The surface this binder covers is a patchwork of strands and loops beside a short stretch of helix, with greasy leucine, isoleucine and methionine side chains among charged ones. It belongs to a YtpR family tRNA-binding protein from an unclassified Spiroplasma.

The target's sequence is: MGCSLLFGVQSFPFNINQQPQFIVGKILERKKHPNSDKLNICQVDIGLSTEQIICGADNCDIGQLVVVARVGAIMPSCLKIVPSELRGIISNGMLCSERELGLPITIIGKKIMLLSKQQYHLGNSFWKEYYNGQN

The binder, a nanobody, starts as: QVQLQESGGGLEQPGGSLRLSCATSGVLSAFNAVGWYRQAPGKQRELVATFINLIIPKYADFVEGRFTISRDNAKNTVYLQMNGLRPEDTAVYYCHAKSELLLVRGRKDYWGQGTQVTVSS

Backbone model:
């Protein structure tokens, strides 16, 4: 099965070409969800398109570079990302935390991973740039 | 798909030992908690031991130092070493993983199918 092999094997565990659904995105807009105090409706630029993504994190601020799991992405937990309706509003992806990406936790709380513009470039594969930076 | 598969259950005498294993299809650190629950006939499922945020393991009071939870991140496997077994430890033991997503699709709980542990003289 593919999921454990993506993260848990001793050989190169990612086929970087098999993980195109994790994209560096940029938050262009953020509005409070009309039906929830804890959710925001974000418009997220992923390079060639913009996606509406609902996010419950405390730090989903306009202008931030973030990790977008697109529809079809398989998370490190093996959860598959699908379009969803959250209290009447469609979400077409997920803004990921370090935990959801299976990465070391550097911040506690309901926070998404924020990406440095020096290492990460809008529209590029997150995993490809992450592992390039580990050199 | 998130999958949890237990092994290592069986029949044992009081005072004996068993080691349970739970293999996960996902990376262990991607879950908020991974651990063990048990359910005896006619009783509610109850926590035995868990890793919360992969930091410090927590144990139910009834464990009384007899069980040890551990993990192998490279194998995405969590273990329960059960020593000093007693007849009241007889139950189906379930692996449990918890994921709390930032999207309010809610908390997701994942359960294995369970492995029977029987302690009898």
């Amino acid at each position: 099965m593919g999921c454990s092999l993506l993260f848990g094997v001793q050989s190169f565990p990612f086929n970087i070409n098999q993980q195109p659904q994790f994209i560096v995105g940029k938050i262009l807009e953020r509005k409070k969800h009309p039906n929830s105090d804890k959710l925001n409706i974000c418009q997220v630029d992923i390079g060639l398109s913009t996606e509406q993504i609902i996010c419950g994190a405390d730090n989903c601020d306009i202008g931030q570079l973030v990790v977008v799991a697109r529809v079809g992405a398989i998370m490190p937990s093996c959860l598959k990302i699908v379009p969803s309706e959250l209290r009447g509003i469609i979400s077409n992806g997920m803004l990921c935390s370090e935990r959801e990406l299976g990465l070391p936790i550097t911040i506690i709380g309901k926070k998404i991973m924020l990406l440095s513009k020096q290492q990460y470039h809008l529209g590029n594969s997150f995993w490809k740039e992450y592992y390039n930076g580990q050199n | 798909q998130v999958q949890l598969q237990e092994s290592g259950g069986g029949l044992e005498q009081p005072g004996g030992s068993l080691r349970l294993s739970c293999a996960t299809s996902g990376v262990l650190s991607a879950f908020n908690a991974v651990g063990w629950y048990r359910q005896a006939p006619g009783k509610q499922r109850e926590l035995v031991a868990t890793f919360i945020n992969l930091i410090i393991p927590k144990y139910a009071d009834f464990v009384e130092g007899r069980f040890t939870i551990s993990r192998d991140n490279a194998k995405n496997t969590v273990y329960l070493q059960m020593n000093g077994l007693r007849p009241e430890d007889t139950a189906v033991y379930y692996c449990h993983a918890k994921s709390e997503l930032l999207l309010v699709r809610g908390r997701k709980d994942y359960w294995g199918q369970g492995t029977q542990v029987t302690v009898s003289s």

Numbering runs sequentially along each chain, with no antibody scheme. Every structure and outcome here comes from computed predictions, and nothing is measured.

At the start, the binder's framework residues Q1 and S25 meet target C78, CDR1 lies against target P76 and S77, and binder N32 and N53 reach target R99. In CDR3, L101 and L103 cover a hydrophobic patch made of target I54, L79, L86 and M94. Each trial edits the best design so far, called the parent.

What happens with S29D in CDR1 and L102V in CDR3? The pair is predicted to weaken binding. Binder L102 rests against target K110 and I112 while its backbone hydrogen-bonds to target G56 and E100. Valine keeps none of these firmly, perhaps because it is shorter and branches next to the backbone. Binder position 29 only grazes the target either way, though its share cannot be separated.

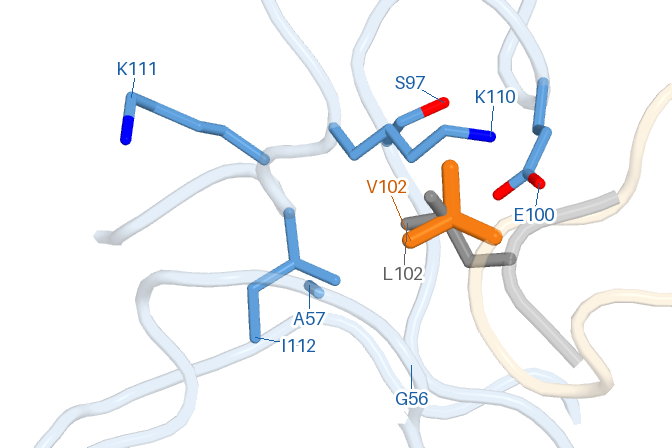
L102V is shown near target G56, E100, K110 and I112, with the old side chain gray, the new one orange and target residues blue. Only one of the repeated predictions is pictured each time, with dashes for its possible hydrogen bonds; the discussion ignores those that don't recur across predictions.

How does the design fare with N53Q in CDR2 and K108I in CDR3? It is more likely to bind, by the model, and becomes the parent. Glutamine gives up the hydrogen bond to target R99, and binder position 108 has no lasting contact before or after, so the edited sites do not explain the gain. Elsewhere, binder V2 settles against target L79 and the backbone of binder F31 bonds to target R99.

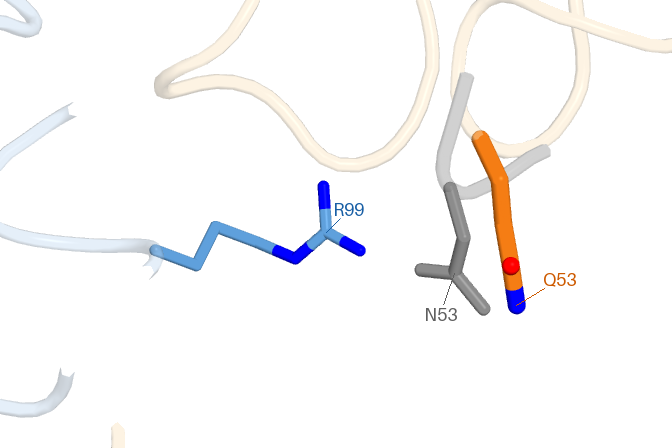
N53Q is shown beside target R99.

Suppose CDR3 takes L101R, L102E and R105Y together? This is expected to be a weaker binder. Arginine at 101 still lies against target L79 and M94, but glutamate at 102 loses the leucine's backbone bonds and packing. The parent's R105 forms a salt bridge with target D58 and bonds to the backbone of target K38 and G56, whereas tyrosine finds no stable partner. Losing both anchors may be why the binder shifts.

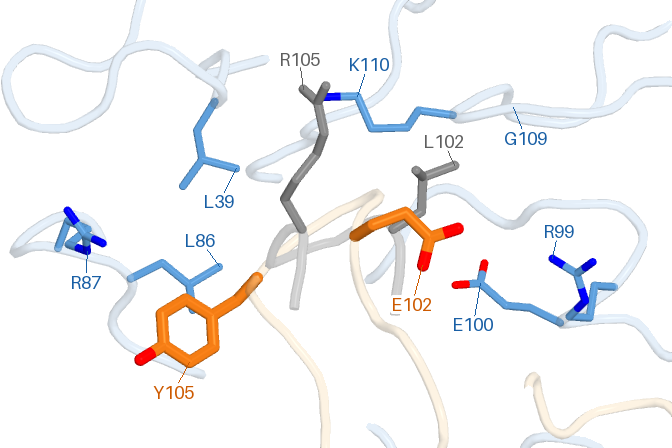
L102E and R105Y appear with target L39, L86, R87, E100 and K110.

What about A30L in CDR1, with L101A and L103I in CDR3? Predicted binding weakens sharply. In the parent, A30 sits against target P76 and S77, and the two leucines cover the hydrophobic patch. The variant cannot be placed reliably, so crowding at 30, lost coverage at 101 and awkward branching at 103 all remain guesses.

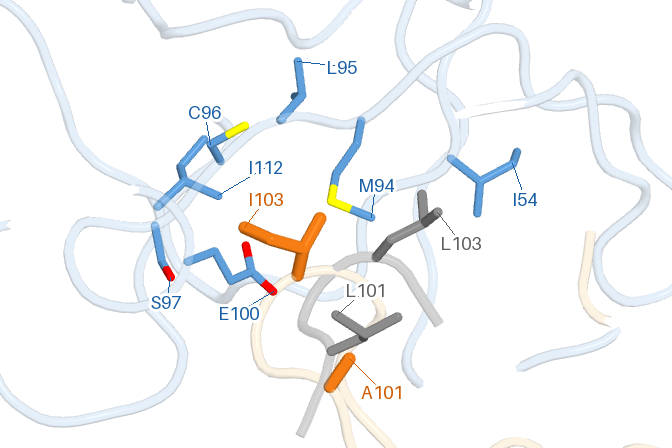
L103I and L101A are drawn with target I54, M94 and E100.

What do two aromatic rings, L102W and R105F, do in this loop? They make the design less likely to bind, by the model. Tryptophan touches target K110 but lacks the leucine's backbone bonds, and phenylalanine trades the arginine's polar contacts for target S84 and L86. The binder shifts, and its L103 leaves target I54 and L86, suggesting that the large side chains compete for room.

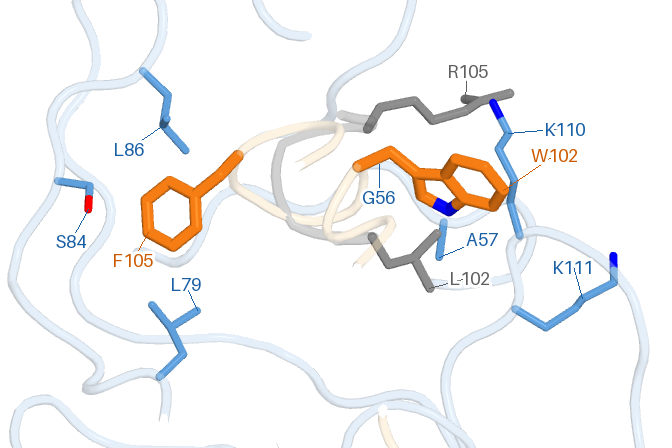
L102W and R105F are shown with target G56, S84, L86 and K110.

How about L102R alongside L103I? A much weaker binder is expected. The parent's leucines supply backbone bonds to target G56 and E100 and packing on target I54, L86 and M94. No trustworthy arrangement emerges for the variant. Arginine might be repelled by target K110, but L103I also appears in the earlier sharp drop, and neither edit is tested alone.

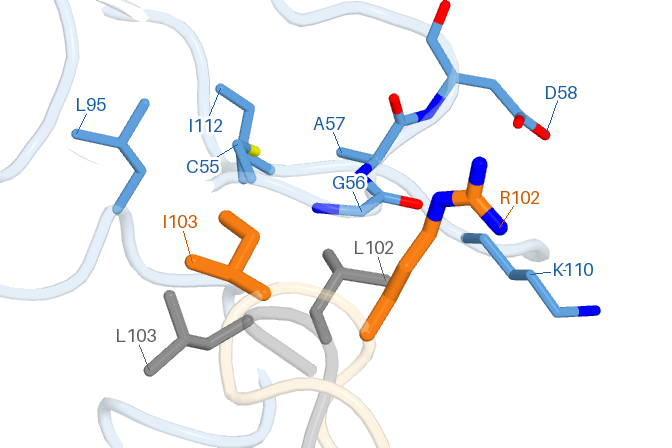
L102R and L103I are laid onto the parent's pose near target G56, D58, K110 and I112.

What follows from four CDR3 edits, S99L, L101V, L102W and L103A? The set is predicted to strengthen binding, and all four carry forward. Leucine at 99 reaches target S77 and L79, where serine had no regular contact. The smaller V101 and A103 both keep target M94, while W102 retains the backbone bonds to target G56 and E100 and leans on target K110. Tryptophan lost those bonds when flanked by leucines, so smaller neighbours may help it fit, though no single edit can be credited.

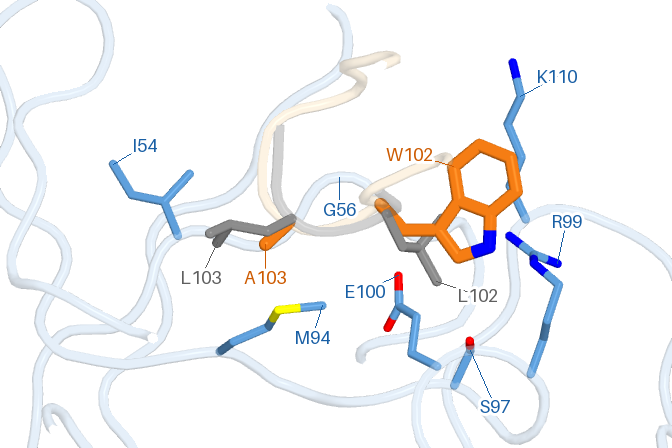
L102W and L103A appear among target I54, G56, M94, E100 and K110.

Where do F31D and N32L in CDR1, plus A103D in CDR3, leave the design? It is far less likely to bind, by the model. The parent's F31 touches target S77, its N32 hydrogen-bonds to target R99, and its A103 meets target M94. The variant's position is too uncertain to read contacts from. Burying an aspartate's charge against methionine is plausibly costly, but the CDR1 edits may matter too.

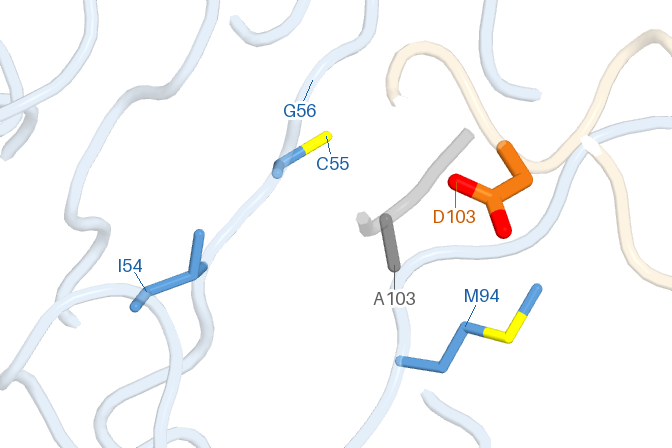
A103D is laid onto the parent's pose beside target I54, C55, G56 and M94.

What if V104G alone removes a side chain from CDR3? The result is expected to be a stronger binder, and it becomes the parent. Valine's contact with target L86 gives way to a bond between the glycine backbone and target K110. Binder W102 moves from target K110 to L86, and binder A103 gains packing on target A57 and a backbone bond to target E100. Glycine probably supplies the room or flexibility for this rearrangement.

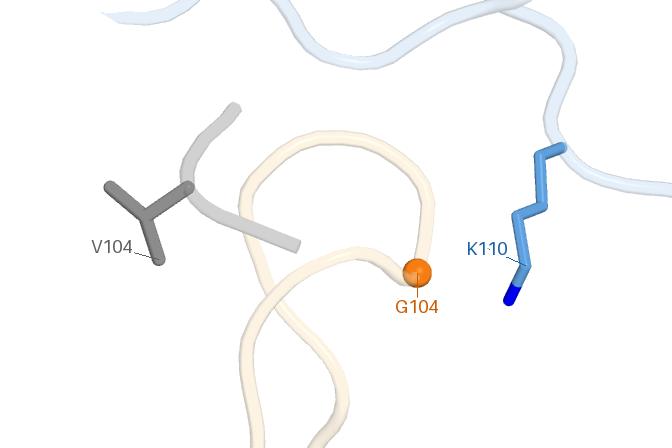
V104G is shown near target K110, with the old binder laid onto the new pose.

How does CDR3 respond to E100W, R105F and G106I? Predicted binding strengthens, and the three edits are kept. Binder W100 and I106 only brush the target. F105 gives up the salt bridge to target D58 but lies against target K38, L39, L86 and R87, and it removes a positive charge from beside target K38 and K110. A ring suits leucines and the carbon stems of basic side chains. Still, R105F was also part of an earlier setback, so any benefit seems to depend on the surrounding loop.

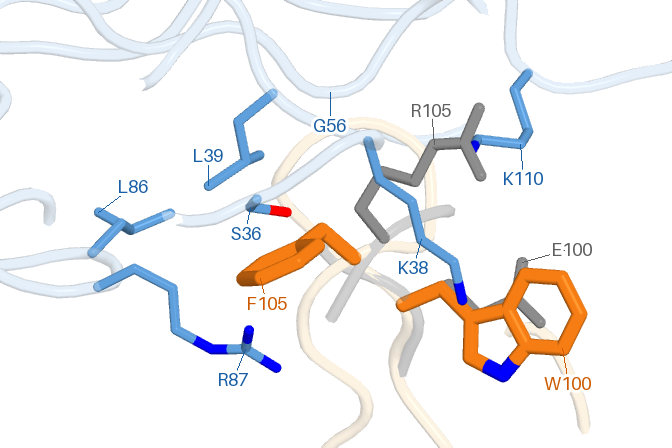
R105F and E100W are drawn with target K38, L39, L86 and R87.

What comes of L54N in CDR2 with L99A, W102L and F105N in CDR3? Together they are predicted to weaken binding greatly. Alanine at 99 no longer reaches target S77 and L79. The parent's W102 now spreads across target S84, L86, S91 and M94, whereas leucine turns to target K110. Asparagine at 105 exchanges the ring's packing for a hydrogen bond to that lysine, and N54 merely skims target R99. The binder shifts, probably because so much hydrophobic contact disappears at once.

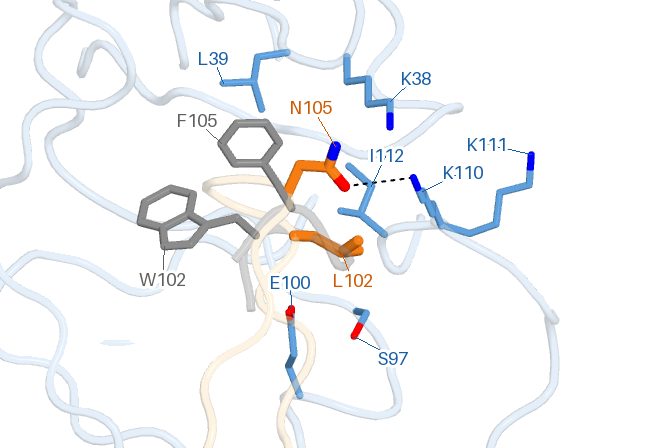
W102L and F105N appear with target K38, L39, E100, K110 and I112.

What does W102M do by itself? It leaves the design less likely to bind, by the model. Methionine keeps the backbone bond to target E100 and touches target I54, L86 and M94, but misses target S84 and S91. Binder V2 and V101 also lose target L79. This isolated edit suggests that the broad, rigid ring offers something a flexible hydrophobic chain does not.

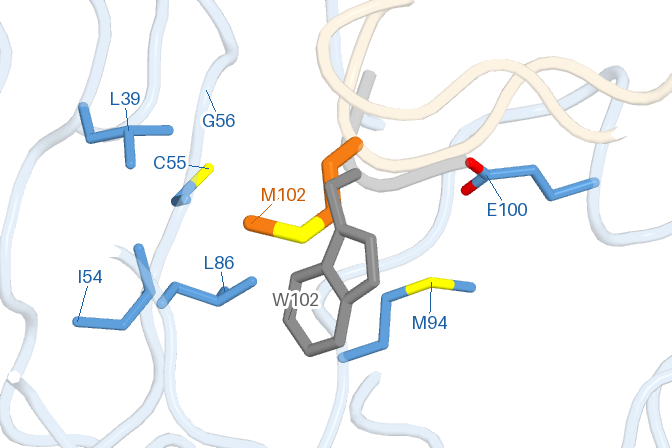
W102M is shown among target I54, L86, M94 and E100.

And two glycines, L54G and W102G? A weaker binder is expected. Binder position 54 stays clear of the target in both designs. G102 preserves the backbone bond to target E100, but the ring's packing vanishes and binder F105 slips off target L86. The backbone bond apparently cannot make up for the missing side chain.

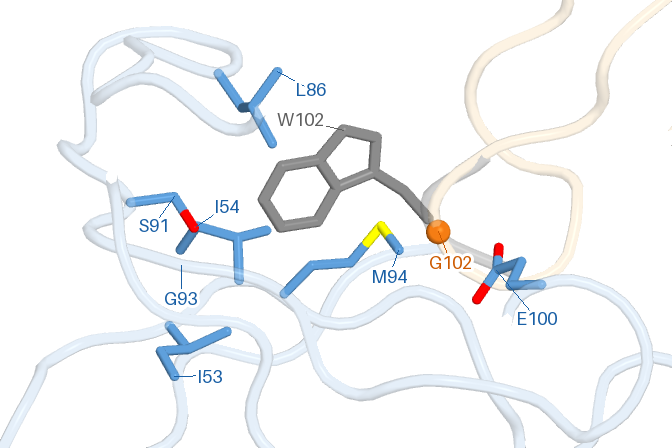
W102G is drawn with target L86, S91, M94 and E100.

What is the effect of two acids, G26D in CDR1 and V101E in CDR3? By the model, binding becomes far less likely. The parent's G26 lies at the edge of target P76, S77 and C78, and its V101 rests on target L79. The variant finds no dependable placement. A carboxylate would suit that leucine poorly, although losing glycine's backbone freedom could also contribute.

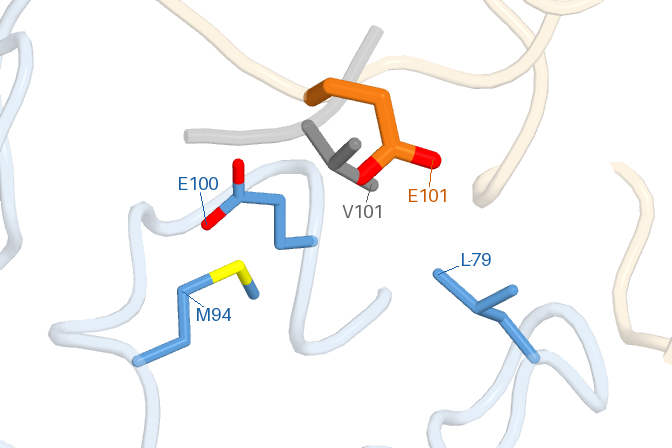
V101E is laid onto the parent's pose near target L79, M94 and E100.

How do N32Y in CDR1 and V101K in CDR3 compare with the parent? They are predicted to weaken binding. Tyrosine packs against target R99, which asparagine hardly reaches, and lysine keeps target L79 while adding M94. Meanwhile, binder V2, A103 and F105 lose target C78, G56 and R87, respectively. Those losses, or a charge on the hydrophobic patch, may outweigh the new contacts.

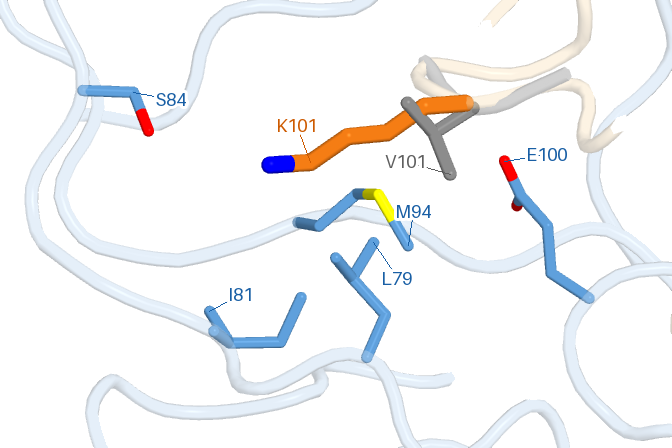
V101K appears beside target L79, M94 and E100.

Does L54V in CDR2 make a difference? Predicted binding is essentially unchanged, and the parent stays. Neither side chain holds a contact with the target, which probably explains the indifference, even though binder A103 loses its touch on target G56.

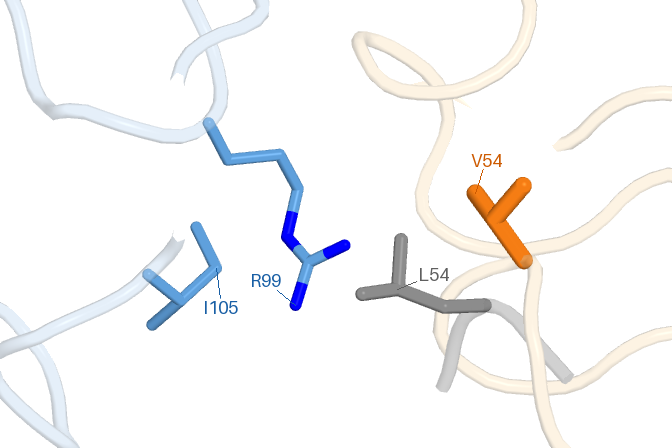
L54V is shown with target R99 and I105.

What happens when L54G joins V101L, W102G and F105R? The design is expected to be a much weaker binder. G54 scarcely meets target R99, and L101 adds target M94 to its contact with L79, but G102 loses the ring's packing. R105 bonds to the backbone of target G56, yet sits near the like charges of target K38 and K110 without its earlier salt bridge. Since the two glycines alone cost less, the edits at 101 and 105 appear to deepen the loss.

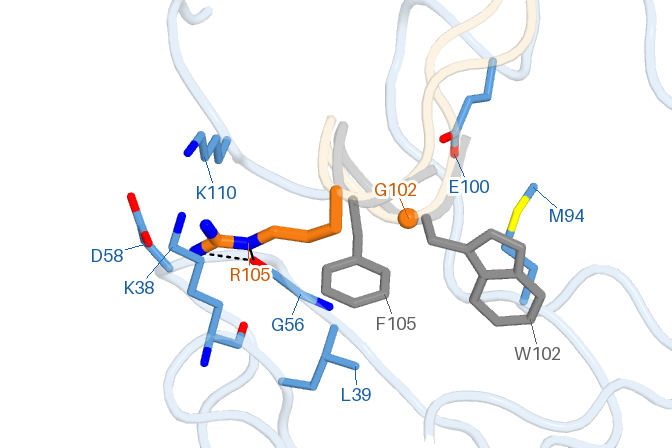
F105R and W102G are drawn with target K38, G56, D58, M94 and K110.

The best design overall therefore carries N53Q, S99L, E100W, L101V, L102W, L103A, V104G, R105F, G106I and K108I. Its interface is modelled with confidence, and it is predicted to bind far more strongly than the start.

Its sequence is: QVQLQESGGGLEQPGGSLRLSCATSGVLSAFNAVGWYRQAPGKQRELVATFIQLIIPKYADFVEGRFTISRDNAKNTVYLQMNGLRPEDTAVYYCHAKLWVWAGFIRIDYWGQGTQVTVSS

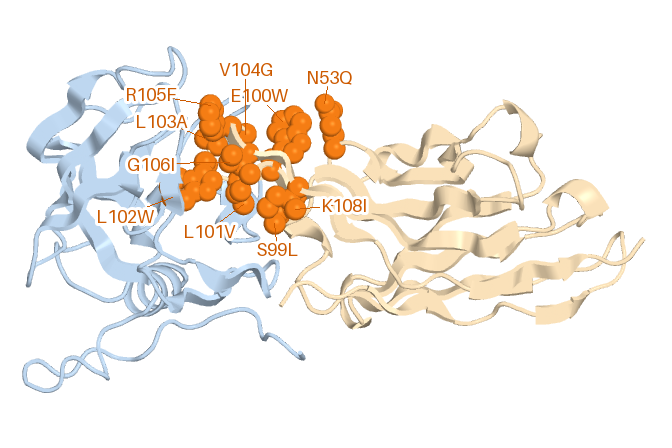
The whole final complex shows the target in pale blue and the binder in pale orange, with side chains that differ from the start as orange spheres.

What, then, does this target want? The predictions favor a largely hydrophobic CDR3 that mixes large rings with small neighbours. Tryptophan at binder 102 covers target S84, L86, S91 and M94, with alanine at 103 and glycine at 104 beside it, while the backbone at 102 and 103 bonds to target E100. Leucine at 99 and valine at 101 meet target L79, and phenylalanine at 105 lies against target K38, L39, L86 and R87. Outside that loop, binder Q1, V2, S25, V27, A30 and F31 hold the target stretch from P76 to L79 through backbone bonds and packing.

Single edits support W102 and G104, while the other preferences are inferred from combinations. On that evidence, the predictions disfavor charges at binder 101 to 103, isoleucine at 103, and removing the rings at 102 and 105 once the loop accommodates them.